The surface covered by this nanobody is built mostly from helices and has two characters. One part is a small greasy patch. The rest is strongly basic, crowded with arginine and lysine, with a few small polar residues between them. The target is a thioredoxin family protein from Gemmatimonadota, possibly a single domain of it. None of the nanobodies described here was made or tested; their structures and binding effects are all computed predictions.

Target sequence: MQDRYQSAPTLREMIAGAQTNPALWASIRERATVSDDAVRRVEQLGGHWHLLVISADWCIDSMSLVPYLDALAERAGNLDLRIVDRDQNLDLMDAHLSPTGKRAIPVVVVYDEQFEDRGMWGSRPKALQDFIDGEGKTLPKDELMKAKRRWYSTDKGRSTVEEVIALLERVAAETPAHS
Starting nanobody: DVQLVESGGGLVQAGGSLRVSCAASGRTSSIHVMGWFRQAPGKEREFVAAIDVFFGDTYYADSVKGRFTISRDSAKNTVYLQMNSLKPEDTAVYYCAAATFFDYDLIEKESGYDYWGQGTQVTVSS

Predicted structure:
């Protein structure tokens, strides 16, 4: 896993090769901010954590949330992030299926300093998923997609960053197998 | 930087139609949203319509829905506002605006826009 992770693109490298909306990806990343408290919470965990994102450049959810996780990783001294294409990494994707057994993206896989798989997050913040599964089911597809974009724009990455930090806090408190 | 130049304003009778346009130049690749605001004499400048450059989603003030249509020619970096069924209360200076960051909360607010044109007068006679 270590060699594969270290060979995976950074977000900057993925955007440079993106076929779908590279300018929008770049603009969201450039403006993405995270709170000082979020950075402090990650640094207080100790150790070093690796986030592997399984995604695609066409994925609206990924475009809306990964830039904020990258901004967190840039500021926290003990966190980094890499991103890979789902369809070119089906072995990783199939190890991280949704609860209903689907190849849902994005997935954020958490590796510890020994590159042991400690857990995963995805594919959307809970509040957004609850909207989609409830009120959103009555919307035409185009209206639902517009509502999702509005939700992410208003949230400004806050829900995603909080949920990923909460995962990191839970896994950091756990003793890894064979360690 | 971005420059915005409006054109197509003028005098029109109530019930008539008019099309205004806004050409963008300079660092146009930085533009995420183009929109129109208007200011009638003695009133605050108000939102009219906007369009994003990535998905083509359109946004309208309630007062113009069904009468005005915003569209974009991406090849020319130009937006158009087709104004139909014009009323005297549509009389205003129409300002083109551009945003370099797409924020849904700010799409109907002046504070969401980084660049502004000089405006074009639209006068609707009764």
């Amino acid at each position: 896993m270590q060699d594969r992770y270290q060979s995976a693109p950074t977000l900057r490298e993925m955007i440079a090769g993106a076929q779908t909306n590279p300018a929008l990806w770049a603009s969201i990343r450039e403006r993405a901010t995270v709170s000082d408290d979020a950075v402090r919470r990650v640094e207080q965990l100790g150790g070093h954590w690796h986030l592997l994102v399984i995604s695609a450049d066409w994925c609206i959810d990924s475009m809306s949330l990964v830039p904020y996780l990258d901004a967190l990783a840039e500021r926290a001294g003990n966190l980094d992030l890499r991103i890979v294409d789902r369809d070119q990494n089906l072995d990783l994707m199939d190890a991280h299926l949704s609860p209903t057994g689907k190849r849902a993206i994005p997935v954020v896989v958490v590796y510890d300093e020994q590159f042991e798989d400690r857990g995963m997050w995805g594919s959307r913040p809970k509040a957004l998923q609850d909207f989609i599964d409830g009120e959103g089911k009555t919307l035409p597809k185009d209206e639902l997609m517009k509502a999702k974009r509005r939700w992410y724009s208003t949230d400004k990455g806050r829900s995603t960053v909080e949920e990923v930090i909460a995962l990191l806090e839970r896994v950091a408190a756990e003793t890894p197998a064979h360690s | 930087d971005v420059q915005l130049v409006e054109s197509g304003g003028g005098l029109v009778q109530a019930g008539g139609s008019l099309r205004v346009s806004c050409a963008a130049s300079g660092r146009t690749s930085s533009i995420h949203v183009m929109g129109w605001f208007r200011q009638a004499p003695g009133k605050e400048r108000e939102f009219v319509a906007a369009i994003d450059v990535f998905f083509g989603d359109t946004y309208y003030a309630d007062s113009v829905k069904g009468r005005f249509t915003i569209s974009r020619d991406s090849a020319k970096n130009t937006v158009y506002l087709q104004m139909n069924s014009l009323k005297p209360e549509d009389t205003a200076v129409y300002y083109c605006a551009a945003a370099t960051f797409f924020d849904y909360d700010l799409i109907e607010k002046e504070s969401g826009y980084d660049y502004w044109g000089q405006g074009t007068q639209v006068t609707v006679s009764s």

Residues are numbered sequentially along each chain, not by an antibody scheme. In the starting model, the binder's CDR2 covered the greasy patch: F54 packed on target L24, and F55 on L24, I60 and R149. Beside them, D57 formed a salt bridge with target R149 and packed on K146, Y59 packed on K146, and the backbone of T58 hydrogen-bonded to K146. CDR3 covered the rest of the basic surface. T100 hydrogen-bonded to target R31 and F101 packed on it, D103 formed a salt bridge with K156, and Y104 engaged R150 and S153. From CDR1, H32 hydrogen-bonded to target S27. This starting nanobody was the first reference.

## Candidate 1: F55R

The mutation F55R, in CDR2, was predicted to impair binding severely, so the reference was unchanged. F55 had packed on target L24, I60 and R149. The model gave no trustworthy placement for the arginine, so its new contacts are unknown. A likely reason is that a charged side chain suits a greasy patch poorly, all the more with the like-charged R149 next to it.

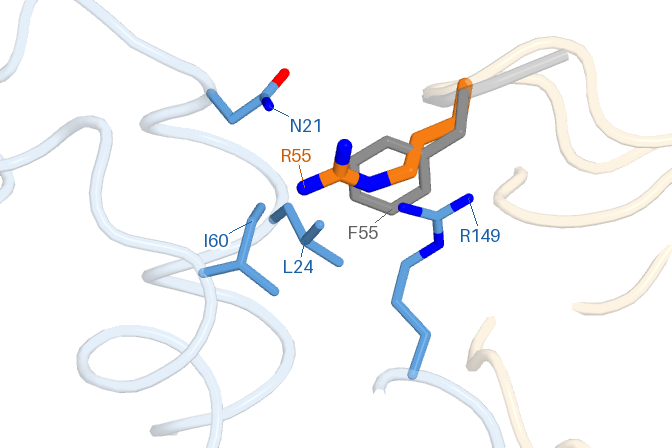
Close-up of F55R laid onto the earlier design's pose, with the old side chain gray, the new one orange and target residues N21, L24, I60 and R149 blue. In every panel, a dashed line is a polar contact in that particular model; the discussion ignores those that don't recur across predictions.

## Candidate 2: F55H

The same position was changed again, this time by F55H, and predicted affinity was much lower than the reference's. Histidine keeps an aromatic ring, but a smaller and more polar one. That probably made it a weaker partner for target L24 and I60, though the model did not place it reliably enough to show what it touched. The reference still carried F55.

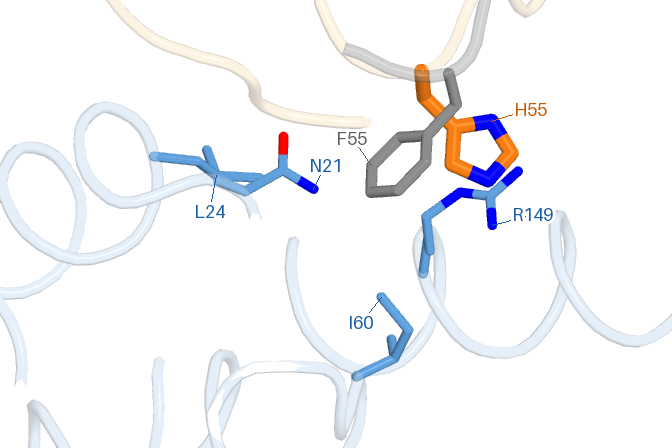
Close-up of F55H laid onto the earlier design's pose, with target residues N21, L24, I60 and R149.

## Candidate 3: F55W, D57H and Y59W

Three CDR2 mutations were made together: F55W, D57H and Y59W. The combination was predicted to impair binding by a large margin and was set aside. In the reference, F55 filled the greasy patch, D57 paired with target R149, and Y59 lay against K146. No dependable arrangement emerged for any of the three replacements. Losing the acidic D57 beside basic residues may have hurt, but the combination cannot show which mutation did the damage.

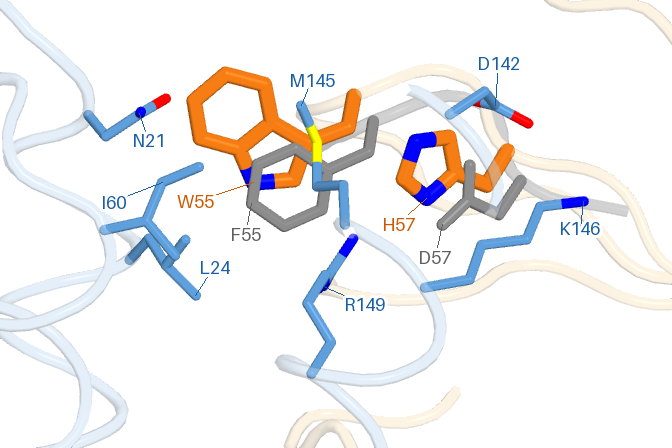
Close-up of F55W and D57H, with target residues N21, L24, I60, D142, M145, K146 and R149.

## Candidate 4: Y104D and D105H

In CDR3, Y104D was combined with D105H, and predicted affinity was far lower. Y104 had packed on target R150 and hydrogen-bonded to it, while its backbone hydrogen-bonded to S153. D105 made only slight contact with T154. The model was not confident about where either new side chain went. Aspartate offers a charge opposite to that of R150 but has no aromatic ring, and the lost packing may have mattered more. The share owed to D105H is unknown, and the reference stood.

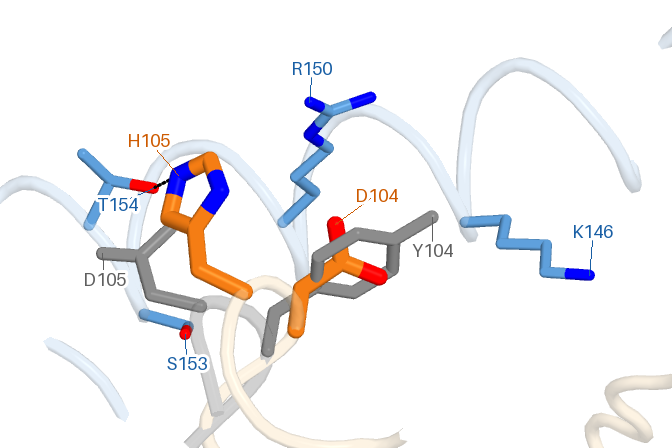
Close-up of Y104D and D105H, with target residues K146, R150, S153 and T154.

## Candidate 5: Y104R

Y104R, tested alone, was also predicted to impair binding severely. It replaced the ring that had packed on target R150 with a positive charge. Like charges repel, which is a plausible reason for the drop, in addition to the loss of the aromatic surface. Here too the new side chain had no reliable modelled position, and Y104 stayed in the reference.

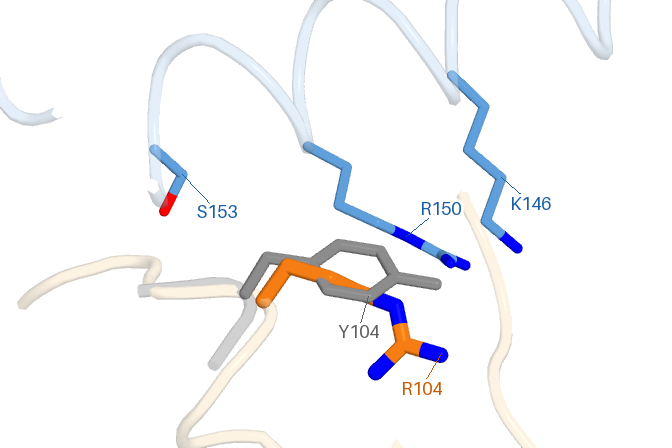
Close-up of Y104R laid onto the earlier design's pose, with target residues K146, R150 and S153.

## Candidate 6: Y104F

Y104F, again a single mutation, was predicted to improve binding, and this candidate became the reference. Phenylalanine gave up the tyrosine's hydrogen bond to target R150 but kept the packing on R150 and the backbone hydrogen bond to S153. Neighboring F102 now packed on R150 and S153 as well. The added nonpolar packing may have more than repaid the lost hydrogen bond.

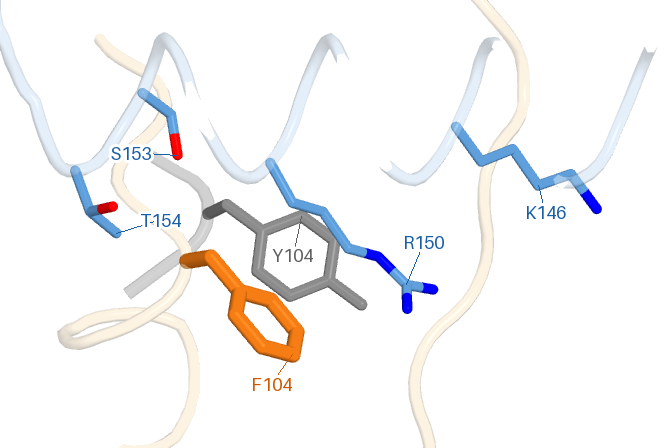
Close-up of Y104F, with target residues K146, R150, S153 and T154.

## Candidate 7: V33I and F54I

V33I in CDR1 was paired with F54I in CDR2, and predicted affinity was higher than that of the Y104F reference. Both mutations were carried forward. I54 still packed on target L24, as F54 had, so a branched aliphatic side chain appeared to serve there. Residue 33 had no steady contact with the target before or after. Elsewhere, H32 came to pack on L24 and F102 on R149, while D105 lost its packing on T154. The two mutations were not separated, so neither can be credited alone.

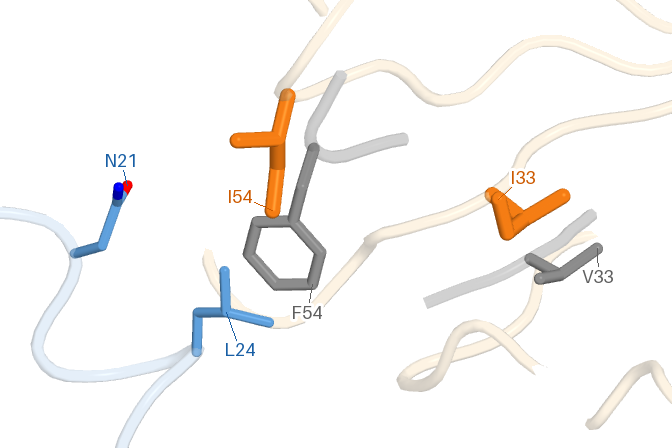
Close-up of F54I and V33I, with target residues N21 and L24.

## Candidate 8: F101S, D103N and D105S

Three CDR3 mutations, F101S, D103N and D105S, left predicted affinity far below the reference's. F101 had packed on target R31, D103 had formed a salt bridge with K156, and D105 had lightly touched T154 and K156. Together the mutations removed one aromatic ring and two negative charges facing a basic surface, a likely reason for the loss. The replacements could not be placed with confidence, and their separate effects are unknown. The reference did not change.

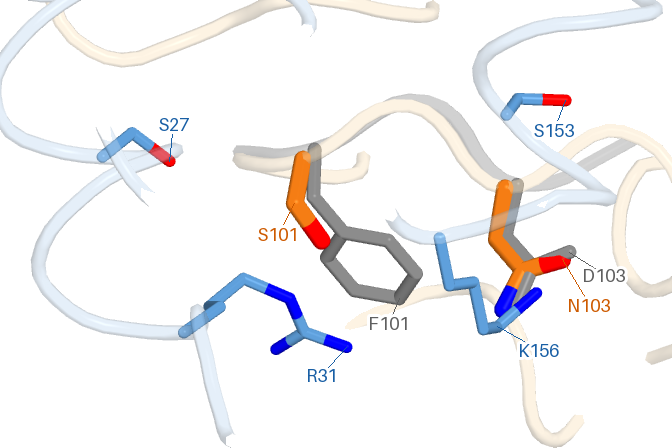
Close-up of D103N and F101S laid onto the earlier design's pose, with target residues S27, R31, S153 and K156.

## Candidate 9: F101Y, F104L and D105Y

With F101Y, F104L and D105Y combined, binding was predicted to be much weaker, and the reference was kept. The contacts explain little of this. Y101 still packed on target R31, L104 kept the packing on R150 and T154 and the backbone hydrogen bond to S153, and Y105 gained packing on T154. The one recorded loss was F102's packing on R149. Removing the negative charge of D105 near K156 may have contributed.

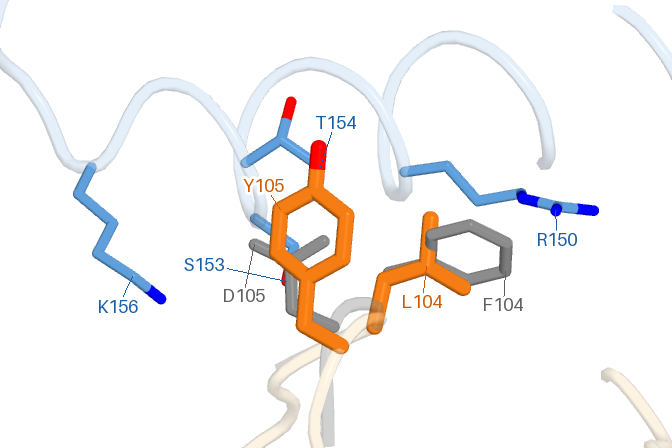
Close-up of F104L and D105Y, with target residues R150, S153, T154 and K156.

## Candidate 10: F102L and D105H

F102L and D105H were predicted to impair binding badly, and neither was retained. F102 had packed on target R149, R150 and S153; L102 only grazed S153. H105 kept a slight contact with T154 but lost the one with K156. The loss of a broad aromatic ring at position 102 is a reasonable suspect, though D105H changed at the same time.

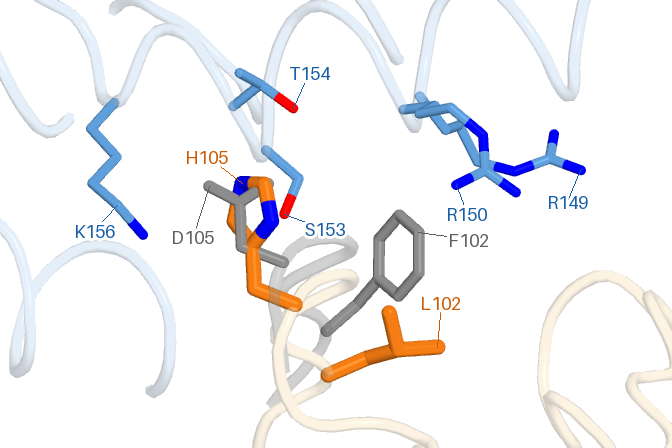
Close-up of F102L and D105H, with target residues R149, R150, S153, T154 and K156.

## Candidate 11: F101Y and D105F

F101Y together with D105F gave a predicted affinity far lower than the reference's. Y101 packed on target R31 just as F101 had, and F105 gained packing on T154, while F102 lost its packing on R150. Extra contact at position 105 therefore brought no predicted benefit. The missing acidic charge near K156 may be part of the reason. The reference kept F101 and D105.

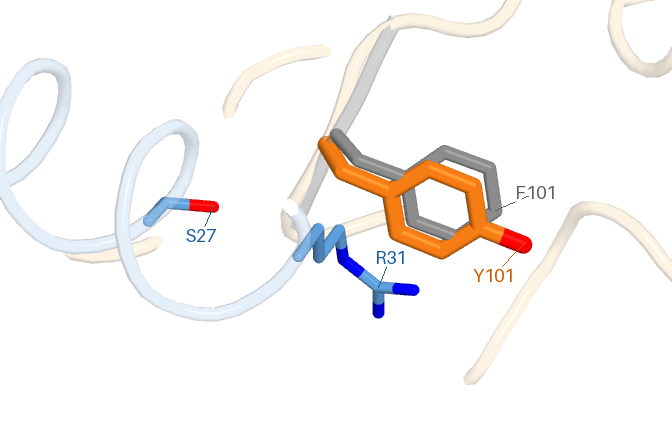
Close-up of F101Y, with target residues S27 and R31.

## Candidate 12: I33P, I54Y and F102V

I33P, I54Y and F102V, spread over all three CDRs, were together predicted to impair binding strongly. Y54 reached more of the target than I54, packing on N21 and A23 as well as L24. V102, however, lost the packing on R149, R150 and S153 and only brushed L24. The whole modelled pose shifted, and T100 lost its backbone hydrogen bond to S27. The smaller V102 may have left the basic surface poorly covered, but the fault cannot be assigned to one mutation. The reference stayed in place.

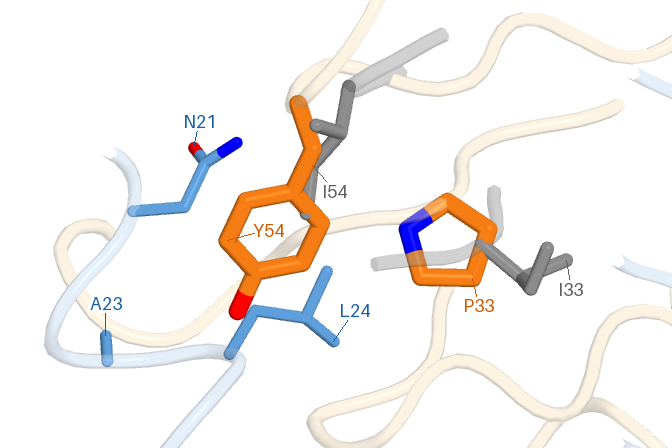
Close-up of I54Y and I33P, with target residues N21, A23 and L24.

## Candidate 13: Y59W

The single mutation Y59W, in CDR2, was predicted to impair binding, though less drastically than most of the unsuccessful candidates before it. Y59 had packed on target K146; W59 held no steady contact with the target. T58 also lost its backbone hydrogen bond to K146, while F102 gained one to S153. The bulkier tryptophan probably fitted poorly beside K146. Y59 remained in the reference.

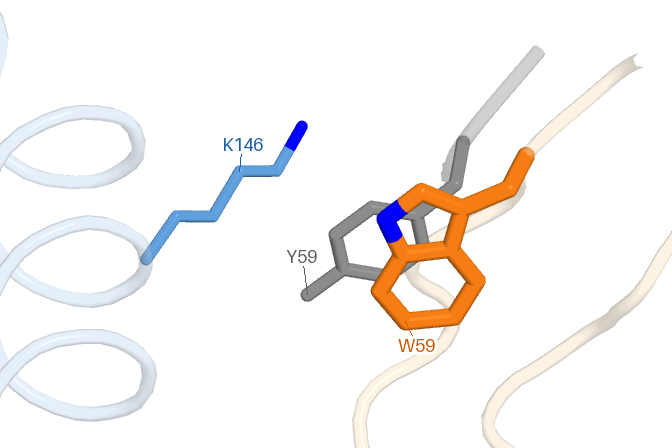
Close-up of Y59W, with target residue K146.

## Candidate 14: F102I and F104Y

F102I was combined with F104Y, which restored the original tyrosine, and predicted affinity was lower, again by a moderate margin. I102 packed on target L24 instead of R149, R150 and S153. Y104 packed on R149 and R150, and its backbone hydrogen-bonded to R150 and S153. New polar contacts also appeared, from D105 to T154 and from E108 to R150, yet they did not offset the loss. The missing ring at position 102 may explain part of it. Neither mutation was kept.

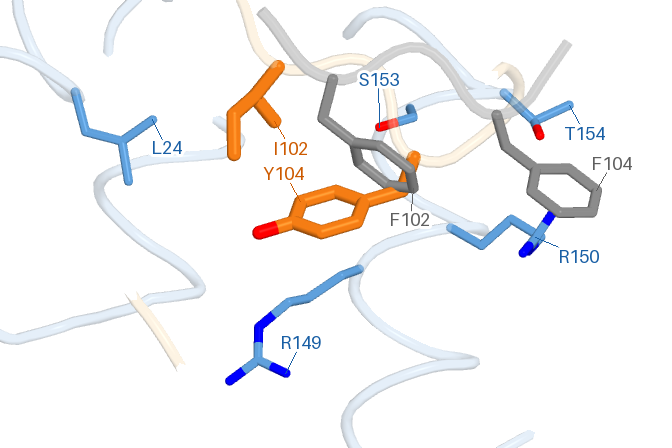
Close-up of F104Y and F102I, with target residues L24, R149, R150, S153 and T154.

## Candidate 15: S29V, T58D and D114N

S29V in CDR1, T58D in CDR2 and D114N in CDR3 were together predicted to improve binding, and all three entered the reference. D58 kept the backbone hydrogen bond to target K146 and added a salt bridge with it, pairing opposite charges. V29 lost a slight contact with A23, and residue 114 touched nothing steadily in either version. F102 exchanged its packing on R149 for a backbone hydrogen bond to S153. The salt bridge is the clearest candidate for the gain, but T58D was not tested alone.

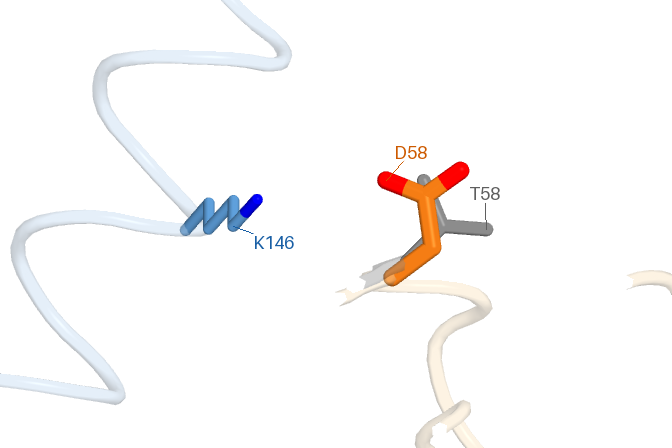
Close-up of T58D, with target residue K146.

## The final design and what the target wants

The last candidate was the best overall, with a predicted affinity far higher than the starting nanobody's. It carried S29V, V33I, F54I, T58D, Y104F and D114N.

Final nanobody: DVQLVESGGGLVQAGGSLRVSCAASGRTVSIHIMGWFRQAPGKEREFVAAIDVIFGDDYYADSVKGRFTISRDSAKNTVYLQMNSLKPEDTAVYYCAAATFFDFDLIEKESGYNYWGQGTQVTVSS

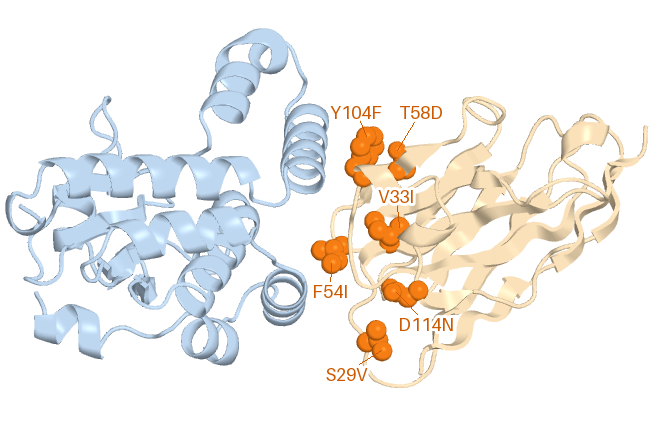
The whole final complex, with the target pale blue, the binder pale orange and the side chains that differ from the start shown as orange spheres.

The predictions favored a binder that met the greasy patch with nonpolar side chains and the basic surface with aromatic rings and acids. At position 55, phenylalanine was the best choice tried against target L24, I60 and R149. Arginine and histidine each failed alone, and tryptophan failed only in company. Position 54 accepted isoleucine against L24.

Along R149, R150 and S153, phenylalanine was favored at positions 102 and 104. At 104 the gain over tyrosine was isolated, and arginine was clearly disfavored. At 102, leucine, valine and isoleucine all accompanied losses, but always beside other mutations. F101, against R31, was never improved upon, though its replacements were also tested only in combinations.

Acids suited the lysines and arginines: D57 with R149, D58 with K146, and D103 and D105 with K156. Every combination that removed D57, D103 or D105 had lower predicted affinity, which supports keeping them without proving the value of each. Y59 was best left as tyrosine beside K146.

The main things to avoid are a positive charge at position 55 or 104 and tryptophan at 59. More contact alone was also a poor guide: aromatic residues at 105 gained packing on T154 in candidates whose predicted binding still fell.